Reading a nanobody interface with a TIP20 domain-containing protein

The target is a TATA-binding protein interacting (TIP20) domain-containing protein from flowering plants (Mesangiospermae), possibly just one domain of it: MGEQETSEDVGSHYDLSFLSNLLTDITCSKLLPVVINASKDRVPNIKFNVAKVLQSLIPIVDQSVVEKKIRPCLVELSEDPDVDVRFFASQALESSNQVMMS

The starting binder is a nanobody of 119 residues: QLQLVESGGGLVQPGGSLRLSCEASGFTFSKTIDYWYRQAPGKQRELVAFIAIRGIPTYADSVKGRFTISRDNAKNTVYLQMNSLRPEDTAIYYCAKFVIYDEGSRFYWGKGTPVTVSS

In silico complex, binder last:
Amino acid sequence: MGEQETSEDVGSHYDLSFLSNLLTDITCSKLLPVVINASKDRVPNIKFNVAKVLQSLIPIVDQSVVEKKIRPCLVELSEDPDVDVRFFASQALESSNQVMMS
Amino acid sequence: QLQLVESGGGLVQPGGSLRLSCEASGFTFSKTIDYWYRQAPGKQRELVAFIAIRGIPTYADSVKGRFTISRDNAKNTVYLQMNSLRPEDTAIYYCAKFVIYDEGSRFYWGKGTPVTVSS
Repeated sequence: MGEQETSEDVGSHYDLSFLSNLLTDITCSKLLPVVINASKDRVPNIKFNVAKVLQSLIPIVDQSVVEKKIRPCLVELSEDPDVDVRFFASQALESSNQVMMS
Repeated sequence: QLQLVESGGGLVQPGGSLRLSCEASGFTFSKTIDYWYRQAPGKQRELVAFIAIRGIPTYADSVKGRFTISRDNAKNTVYLQMNSLRPEDTAIYYCAKFVIYDEGSRFYWGKGTPVTVSS
């Protein structure tokens, strides 16, 4: 669980680009797999919240992650037996395309 | 290339019915999720209904029991049958289609068709 990337660079050479890349890497490698695995739970409240979390991640992760990881999960949830899960998954899918056309 | 054209909107009295159509051109794939949205003046766009890849329909609470979404793949057309219309249903109605290609997916939007429910 707690894989620590704590070997700090003593020289304080951190910049916004480095921190942004680190945050994105942690999101993709640690958070996203947990969220996607939770989408397979049989409990509707869990799947409903998975759809909400996936939607919040769309502006944070690379478009390739959206296309390859997030959208397929949301497509599956749009077929869920629970109406609320389907409705939220569909809204999340729509939000994933808002940046395609400007 | 791919275009969605809505039709069937208009002016109708409360309690009346309309059938909206959304015809797609330039489509060659059958894996789609098809949607109807609406936007009333001064309000945010809201999802009204959609029909999933396997054909499972889903409706917003405000229209359940009054509206029916259906899909005719042979005609590349999606329908919204709207019964028992109310003034609150007045809006511009948009169809949308989420198309799954071998190498990705895309959302497409129609230009909208206005529906006015007024006595």

The site is mostly helical. It offers the nonpolar side chains of target Val75, Phe87 and Leu93 among charged ones, including Glu67, Arg71, Glu79, Arg86 and Glu94. The nanobody meets it with both its CDR loops and its framework. Numbering is sequential along each chain, with no antibody scheme.

All structures and binding changes here are computed predictions, not laboratory observations. Each round makes replacements in the best design so far, called the reference.

Round 1. Is F50I with F107A a gain, a loss or neutral for binding?

Prediction: A large loss. In the reference, Phe50 of CDR2 lies against target Arg86, Phe87 and Ser90, while Phe107 of CDR3 covers target Leu93, Glu94 and Asn97. The variant cannot be placed reliably. Removing both rings probably leaves too little packing, though their shares cannot be separated.

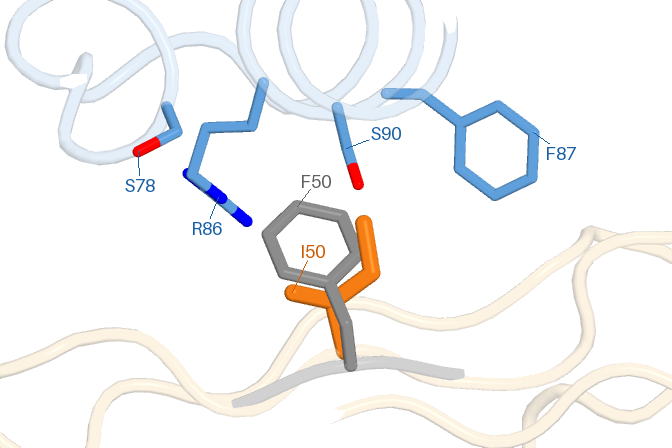
F50I laid onto the reference pose near target Ser78, Arg86, Phe87 and Ser90, with the old side chain gray, the new one orange and target residues blue. Only one of the repeated predictions is pictured each time, with dashes for its possible hydrogen bonds; the discussion ignores those that don't recur across predictions.

Round 2. Is F50M expected to enhance or reduce affinity?

Prediction: It is expected to reduce it sharply. Methionine keeps binder position 50 hydrophobic, yet no dependable bound arrangement emerges. A flexible chain seems a poor substitute for a flat ring against target Arg86, Phe87 and Ser90.

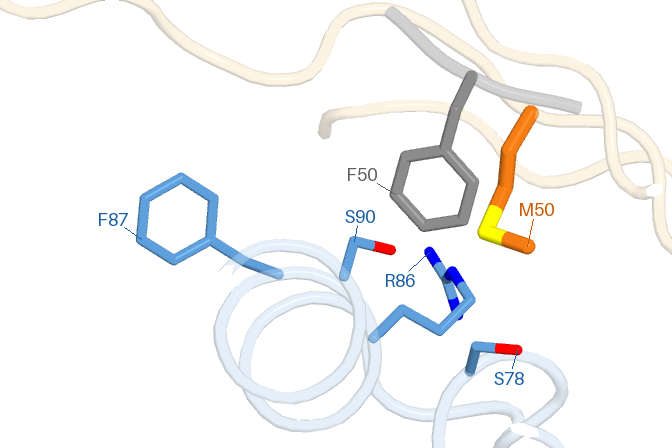
F50M beside target Ser78, Arg86, Phe87 and Ser90.

Round 3. What binding outcome is expected for F50N?

Prediction: Likely far weaker than the reference. Asparagine is small and polar, and the model again finds no convincing complex. Taken with methionine, this suggests that binder position 50 needs the size and shape of its aromatic ring.

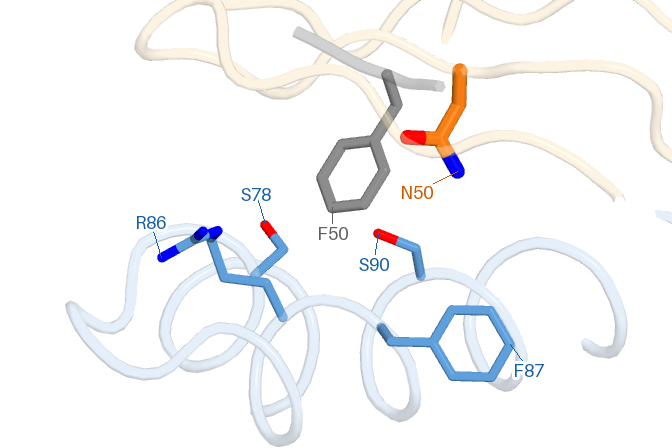
F50N beside target Ser78, Arg86, Phe87 and Ser90.

Round 4. Following T58Y, how does the binder compare with the reference?

Prediction: It binds much worse. Thr58 in CDR2 hydrogen-bonds to target Arg86 and rests against Phe87. Tyrosine carries its hydroxyl much farther from the backbone and may be unable to make that bond, although the variant's placement is too uncertain to tell.

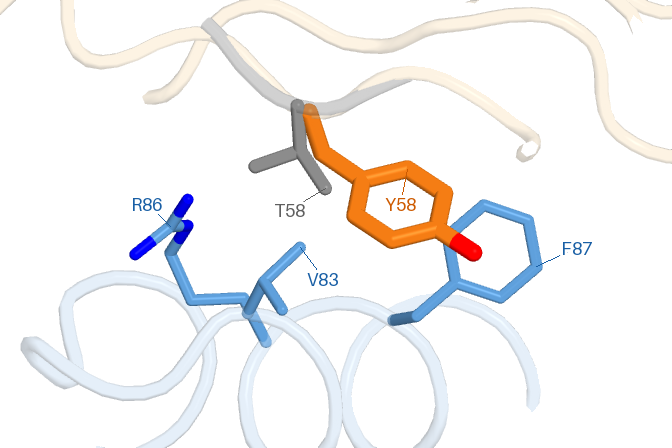
T58Y laid onto the reference pose near target Val83, Arg86 and Phe87.

Round 5. How do G104R and F107H together alter recognition of the target?

Prediction: Recognition worsens greatly, and no trustworthy complex results. In the reference CDR3, Gly104 only grazes target Glu67, while Phe107 covers target Leu93, Glu94 and Asn97. The smaller, more polar histidine may cover that patch poorly, or the loop may need glycine's flexibility.

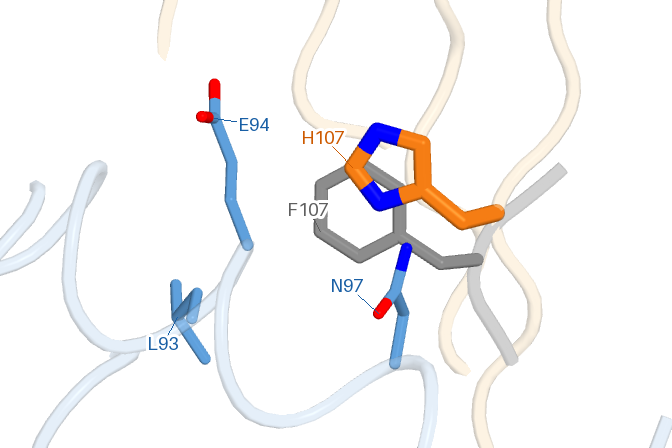
F107H beside target Leu93, Glu94 and Asn97.

Round 6. Does the P57M variant bind more tightly than the reference?

Prediction: Yes, more tightly. Proline and methionine at this CDR2 position both merely brush target Arg86, so the contacts do not explain the gain. Releasing proline's backbone constraint may help the loop settle. P57M is carried forward in the new reference.

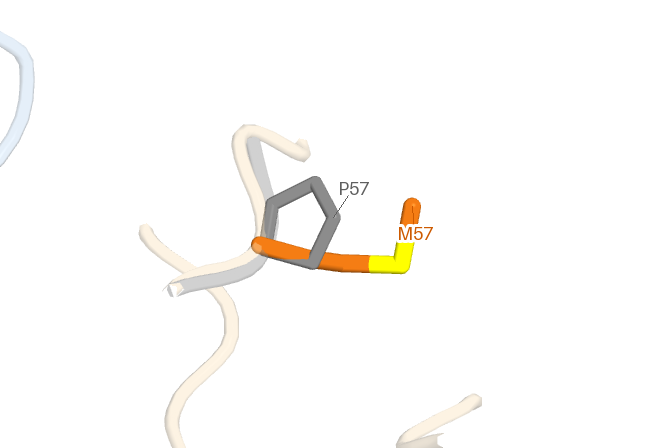
P57M, with no target residue near enough to be drawn.

Round 7. Would you label I53P with F98L a gain, a loss or neutral?

Prediction: A large loss. The backbone of Ile53 in CDR2 hydrogen-bonds to target Glu79, and Phe98 in CDR3 sits against target Arg71, Val75 and Leu93. The variant has no reliable placement. Proline lacks a backbone hydrogen to donate and leucine is smaller than phenylalanine, so either could contribute.

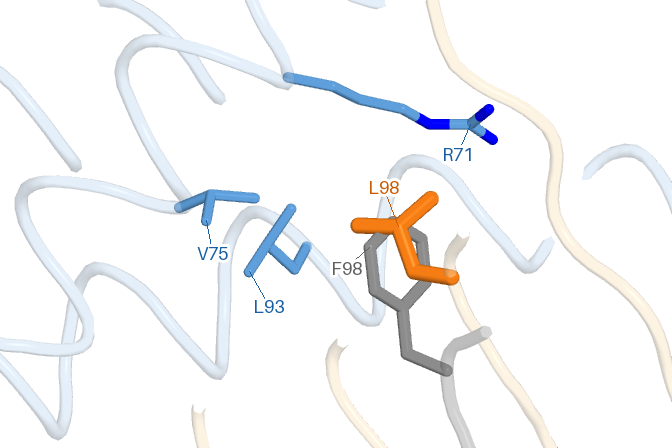
F98L beside target Arg71, Val75 and Leu93.

Round 8. Is T58Y with R106N expected to enhance or reduce affinity?

Prediction: It is expected to reduce it. Binder position 58 trades its hydrogen bond to target Arg86 for packing against Val83 and Phe87. In CDR3, Arg106 has no lasting contact, and Asn106 only skims target Arg71 and Asn97. Binder Met57 gains a backbone hydrogen bond to target Arg86, while binder Phe50 leaves target Phe87. The loss is milder than in round 4, but both Met57 and Asn106 are new since then.

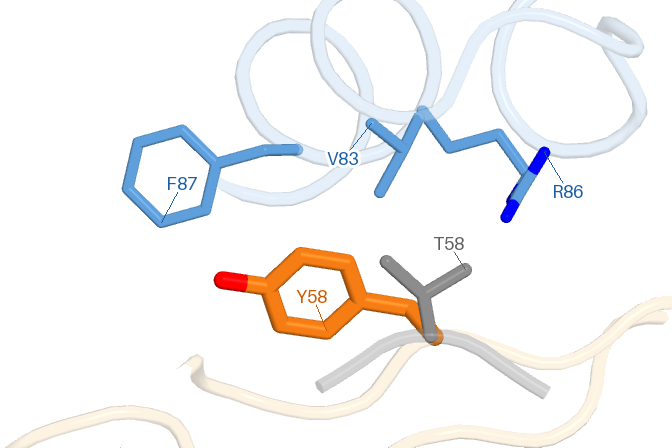
T58Y beside target Val83, Arg86 and Phe87.

Round 9. What outcome is expected for R54K combined with I56R?

Prediction: Binding is likely impaired. In CDR2, Lys54 keeps arginine's backbone hydrogen bond and packing with target Glu79. Binder Ile56 lies against target Glu79 and Arg86; its replacement bonds to the Glu79 backbone but brings a positive charge close to Arg86. Repulsion is a plausible cause, though not isolated here. Binder Ser105 also loses its backbone bond to target Glu67.

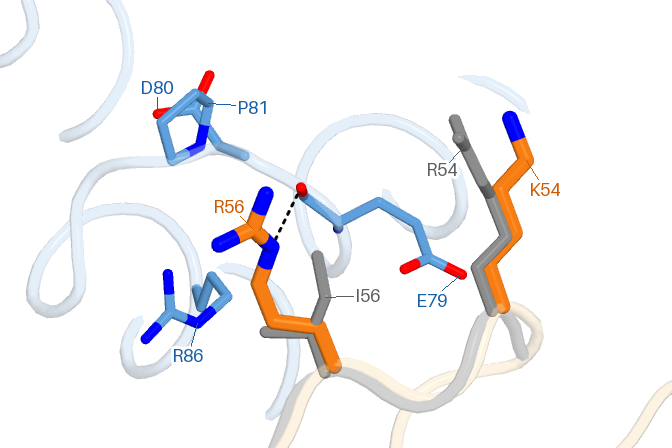
I56R and R54K beside target Glu79, Asp80, Pro81 and Arg86.

Round 10. After I33Q, how does binding compare with the reference?

Prediction: It is much worse. Ile33 in CDR1 lightly touches target Ser78 and Leu93, and glutamine adds only glancing contacts with Val75 and Glu79. Binder Phe50 shifts from target Phe87 to Ser78, and binder Ser105 loses its hydrogen bonds to target Glu67. A polar amide may be costly to enclose here without a bonding partner.

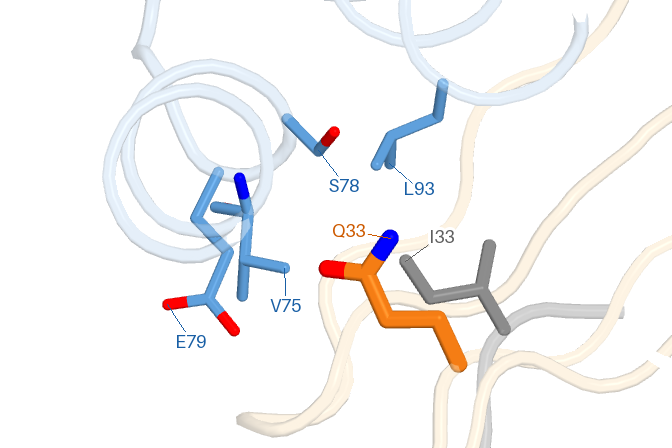
I33Q beside target Val75, Ser78, Glu79 and Leu93.

Round 11. How do F98I and R106T change the way the binder recognises the target?

Prediction: Recognition worsens greatly. Where binder Phe98 spans target Arg71, Val75 and Leu93, isoleucine scarcely reaches Leu93. Binder Phe50 and Trp109 lose their packing with target Phe87 and Glu94 respectively, though binder Ser105 gains some with Arg71. Position 106 has no stable contact in either form, making the missing ring the likelier cause.

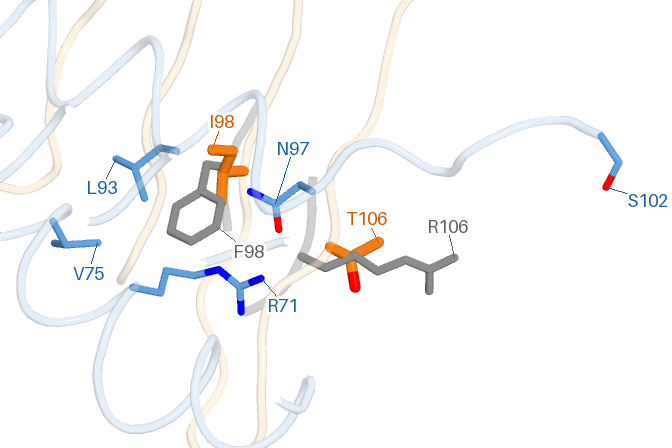
F98I and R106T near target Arg71, Val75, Leu93 and Asn97.

Round 12. Does the Y35F variant hold the target more tightly than the reference?

Prediction: No, far less tightly. Tyr35 in CDR1 hydrogen-bonds to target Ser90. Phenylalanine lacks only the hydroxyl, yet the complex can no longer be modelled with confidence, which suggests that this bond helps position the binder.

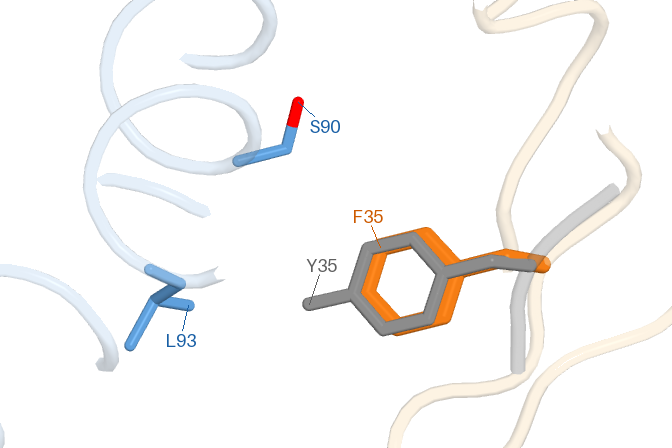
Y35F beside target Ser90 and Leu93.

Round 13. Does A52H count as a gain, a loss or neutral?

Prediction: A large loss. Ala52 in CDR2 fits against target Glu79, and with histidine the binding arrangement becomes uncertain. Although histidine can pair with glutamate, there is probably too little room here for a ring.

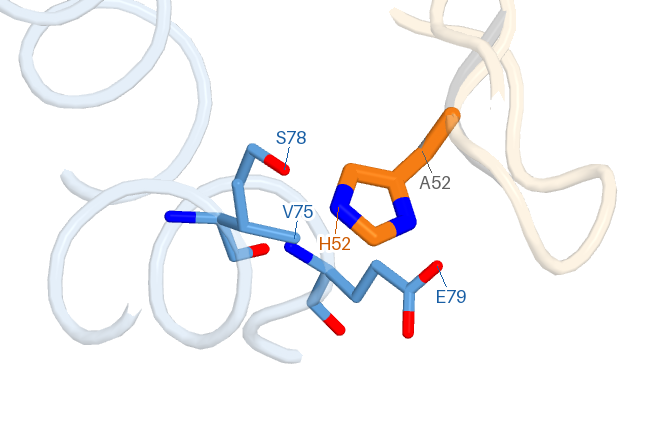
A52H laid onto the reference pose near target Val75, Ser78 and Glu79.

Round 14. Should F107W enhance affinity or reduce it?

Prediction: It is expected to enhance it. Tryptophan covers the same target residues as phenylalanine, Leu93, Glu94 and Asn97, and its broader ring plausibly covers them more fully. Elsewhere, binder Ile33 gains packing with target Val75, while binder Phe50 loses it with Phe87. F107W joins P57M in the reference.

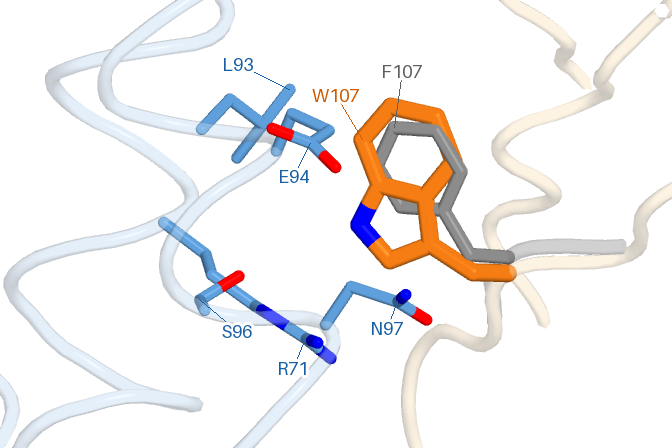
F107W beside target Arg71, Leu93, Glu94, Ser96 and Asn97.

Round 15. What is the expected binding outcome of I100E?

Prediction: Likely severely impaired. Both isoleucine and glutamate at this CDR3 position lie against target Val75, but valine offers a carboxylate nothing to replace the water it would shed. That mismatch may explain the result. Binder Ile33 also loses its packing with target Val75, as does binder Thr58 with Phe87.

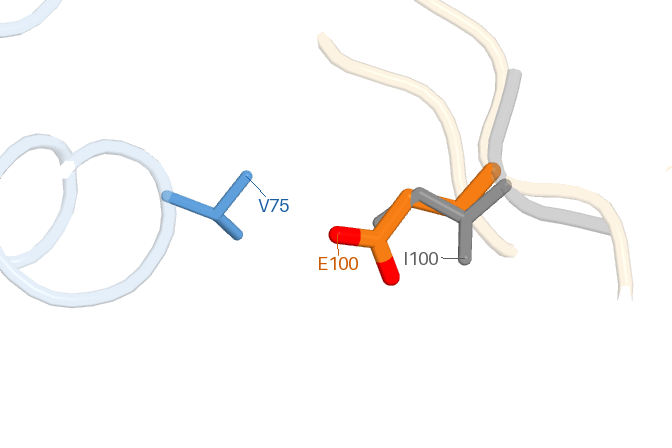
I100E beside target Val75.

Round 16. Following I33L and R54K, how does the binder compare with the reference?

Prediction: It binds better. Binder Leu33 rests on target Val75 as isoleucine does. Binder Lys54 keeps the backbone hydrogen bond and packing with target Glu79 but lacks arginine's salt bridge, and binder Phe50 gains contact with target Ser78. Leucine's shape may fit better, but neither replacement is tested alone. Both are carried forward.

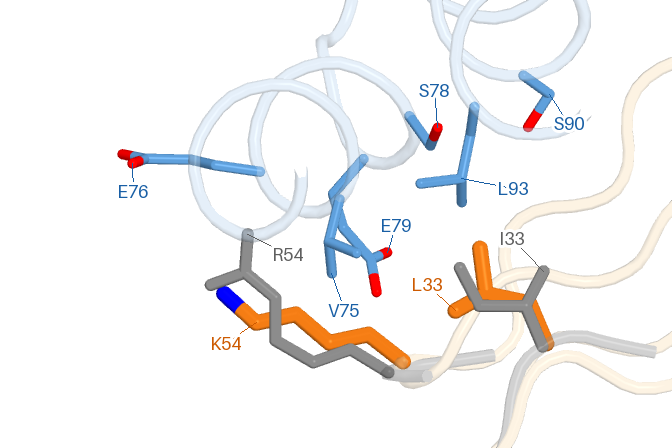
I33L and R54K near target Val75, Ser78, Glu79 and Leu93.

Round 17. How does F98L on its own alter recognition?

Prediction: Recognition worsens. Leucine at binder position 98 holds on to target Leu93 but gives up Arg71 and Val75, apparently lacking the ring's reach. Binder Tyr35 also loses its bond and packing with target Ser90, and framework Leu47 parts from target Gln91.

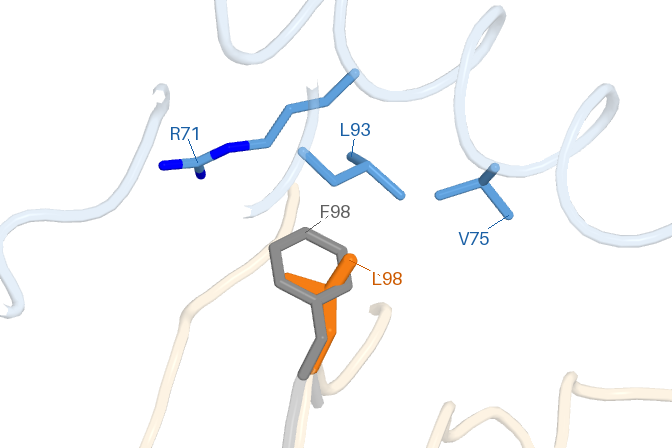
F98L beside target Arg71, Val75 and Leu93.

Round 18. Does the S105W variant bind more tightly than the reference?

Prediction: No, far less tightly. Ser105 in CDR3 hydrogen-bonds to target Glu67 and Arg71 through both backbone and side chain. Tryptophan only leans against them and Asn97, probably a poor exchange at such a charged spot. Binder Tyr35 loses its bond to target Ser90, and binder Leu33 and Phe50 lose packing with target Val75 and Ser78 respectively.

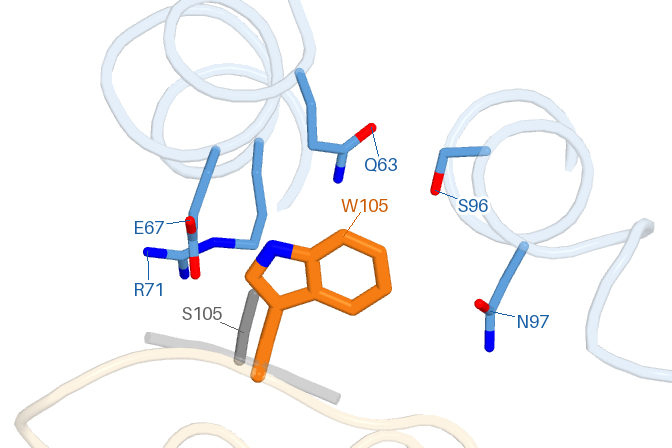
S105W near target Glu67, Arg71 and Asn97.

Round 19. Is F98N a gain, a loss or neutral for binding?

Prediction: A large loss. Of the ring's contacts with target Arg71, Val75 and Leu93, asparagine retains only a faint touch on Leu93, and seems too small and polar for the space. Binder Tyr35 and Leu47 lose the same contacts as in round 17, and new packing between binder Ile53 and target Val75 does not compensate.

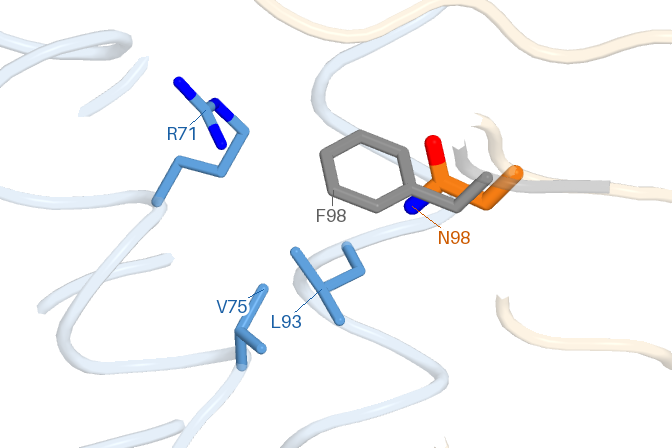
F98N beside target Arg71, Val75 and Leu93.

The best design overall is the reference from round 16, carrying I33L, R54K, P57M and F107W. It is predicted to bind far better than the start, with a confidently modelled interface.

Its sequence is: QLQLVESGGGLVQPGGSLRLSCEASGFTFSKTLDYWYRQAPGKQRELVAFIAIKGIMTYADSVKGRFTISRDNAKNTVYLQMNSLRPEDTAIYYCAKFVIYDEGSRWYWGKGTPVTVSS

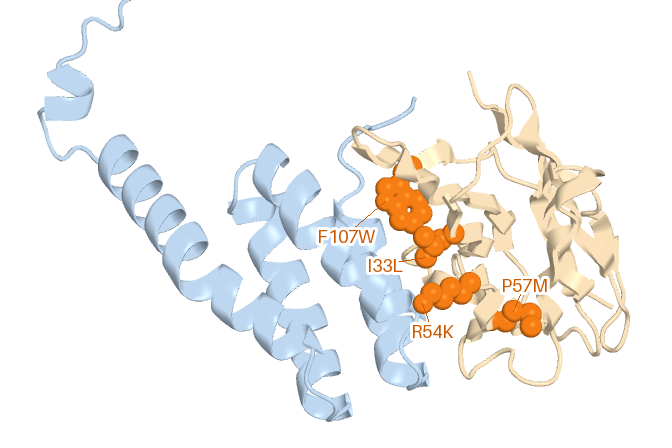
The whole final complex, with the target pale blue, the binder pale orange and side chains that differ from the start as orange spheres.

For this target, the predictions favor an aromatic core. Binder Phe50 lies against target Ser78, Arg86 and Ser90, and binder Phe98 spans Arg71, Val75 and Leu93. Binder Trp107 covers target Leu93, Glu94 and Asn97, and in the final model also hydrogen-bonds to the Leu93 backbone. Beside target Val75, nonpolar side chains such as binder Leu33 and Ile100 are preferred.

Around that core, they favor well-placed hydrogen bonds from binder to target: Tyr35 to Ser90, Thr58 to Arg86, Ser105 to Glu67 and Arg71, and the backbone of positions 53 and 54 to Glu79. Methionine is preferred to proline at binder position 57. Framework Tyr37, Arg45 and Trp109 meet target Glu94, and framework Leu47 and Ala60 meet target Phe87, though no round tests them.

The predictions argue against shrinking the binder's aromatic rings, removing the Tyr35 hydroxyl, adding bulk at positions 52, 58 or 105, or placing polar side chains at 33 or 100. Less certainly, they also disfavor a positive charge at binder position 56, next to target Arg86.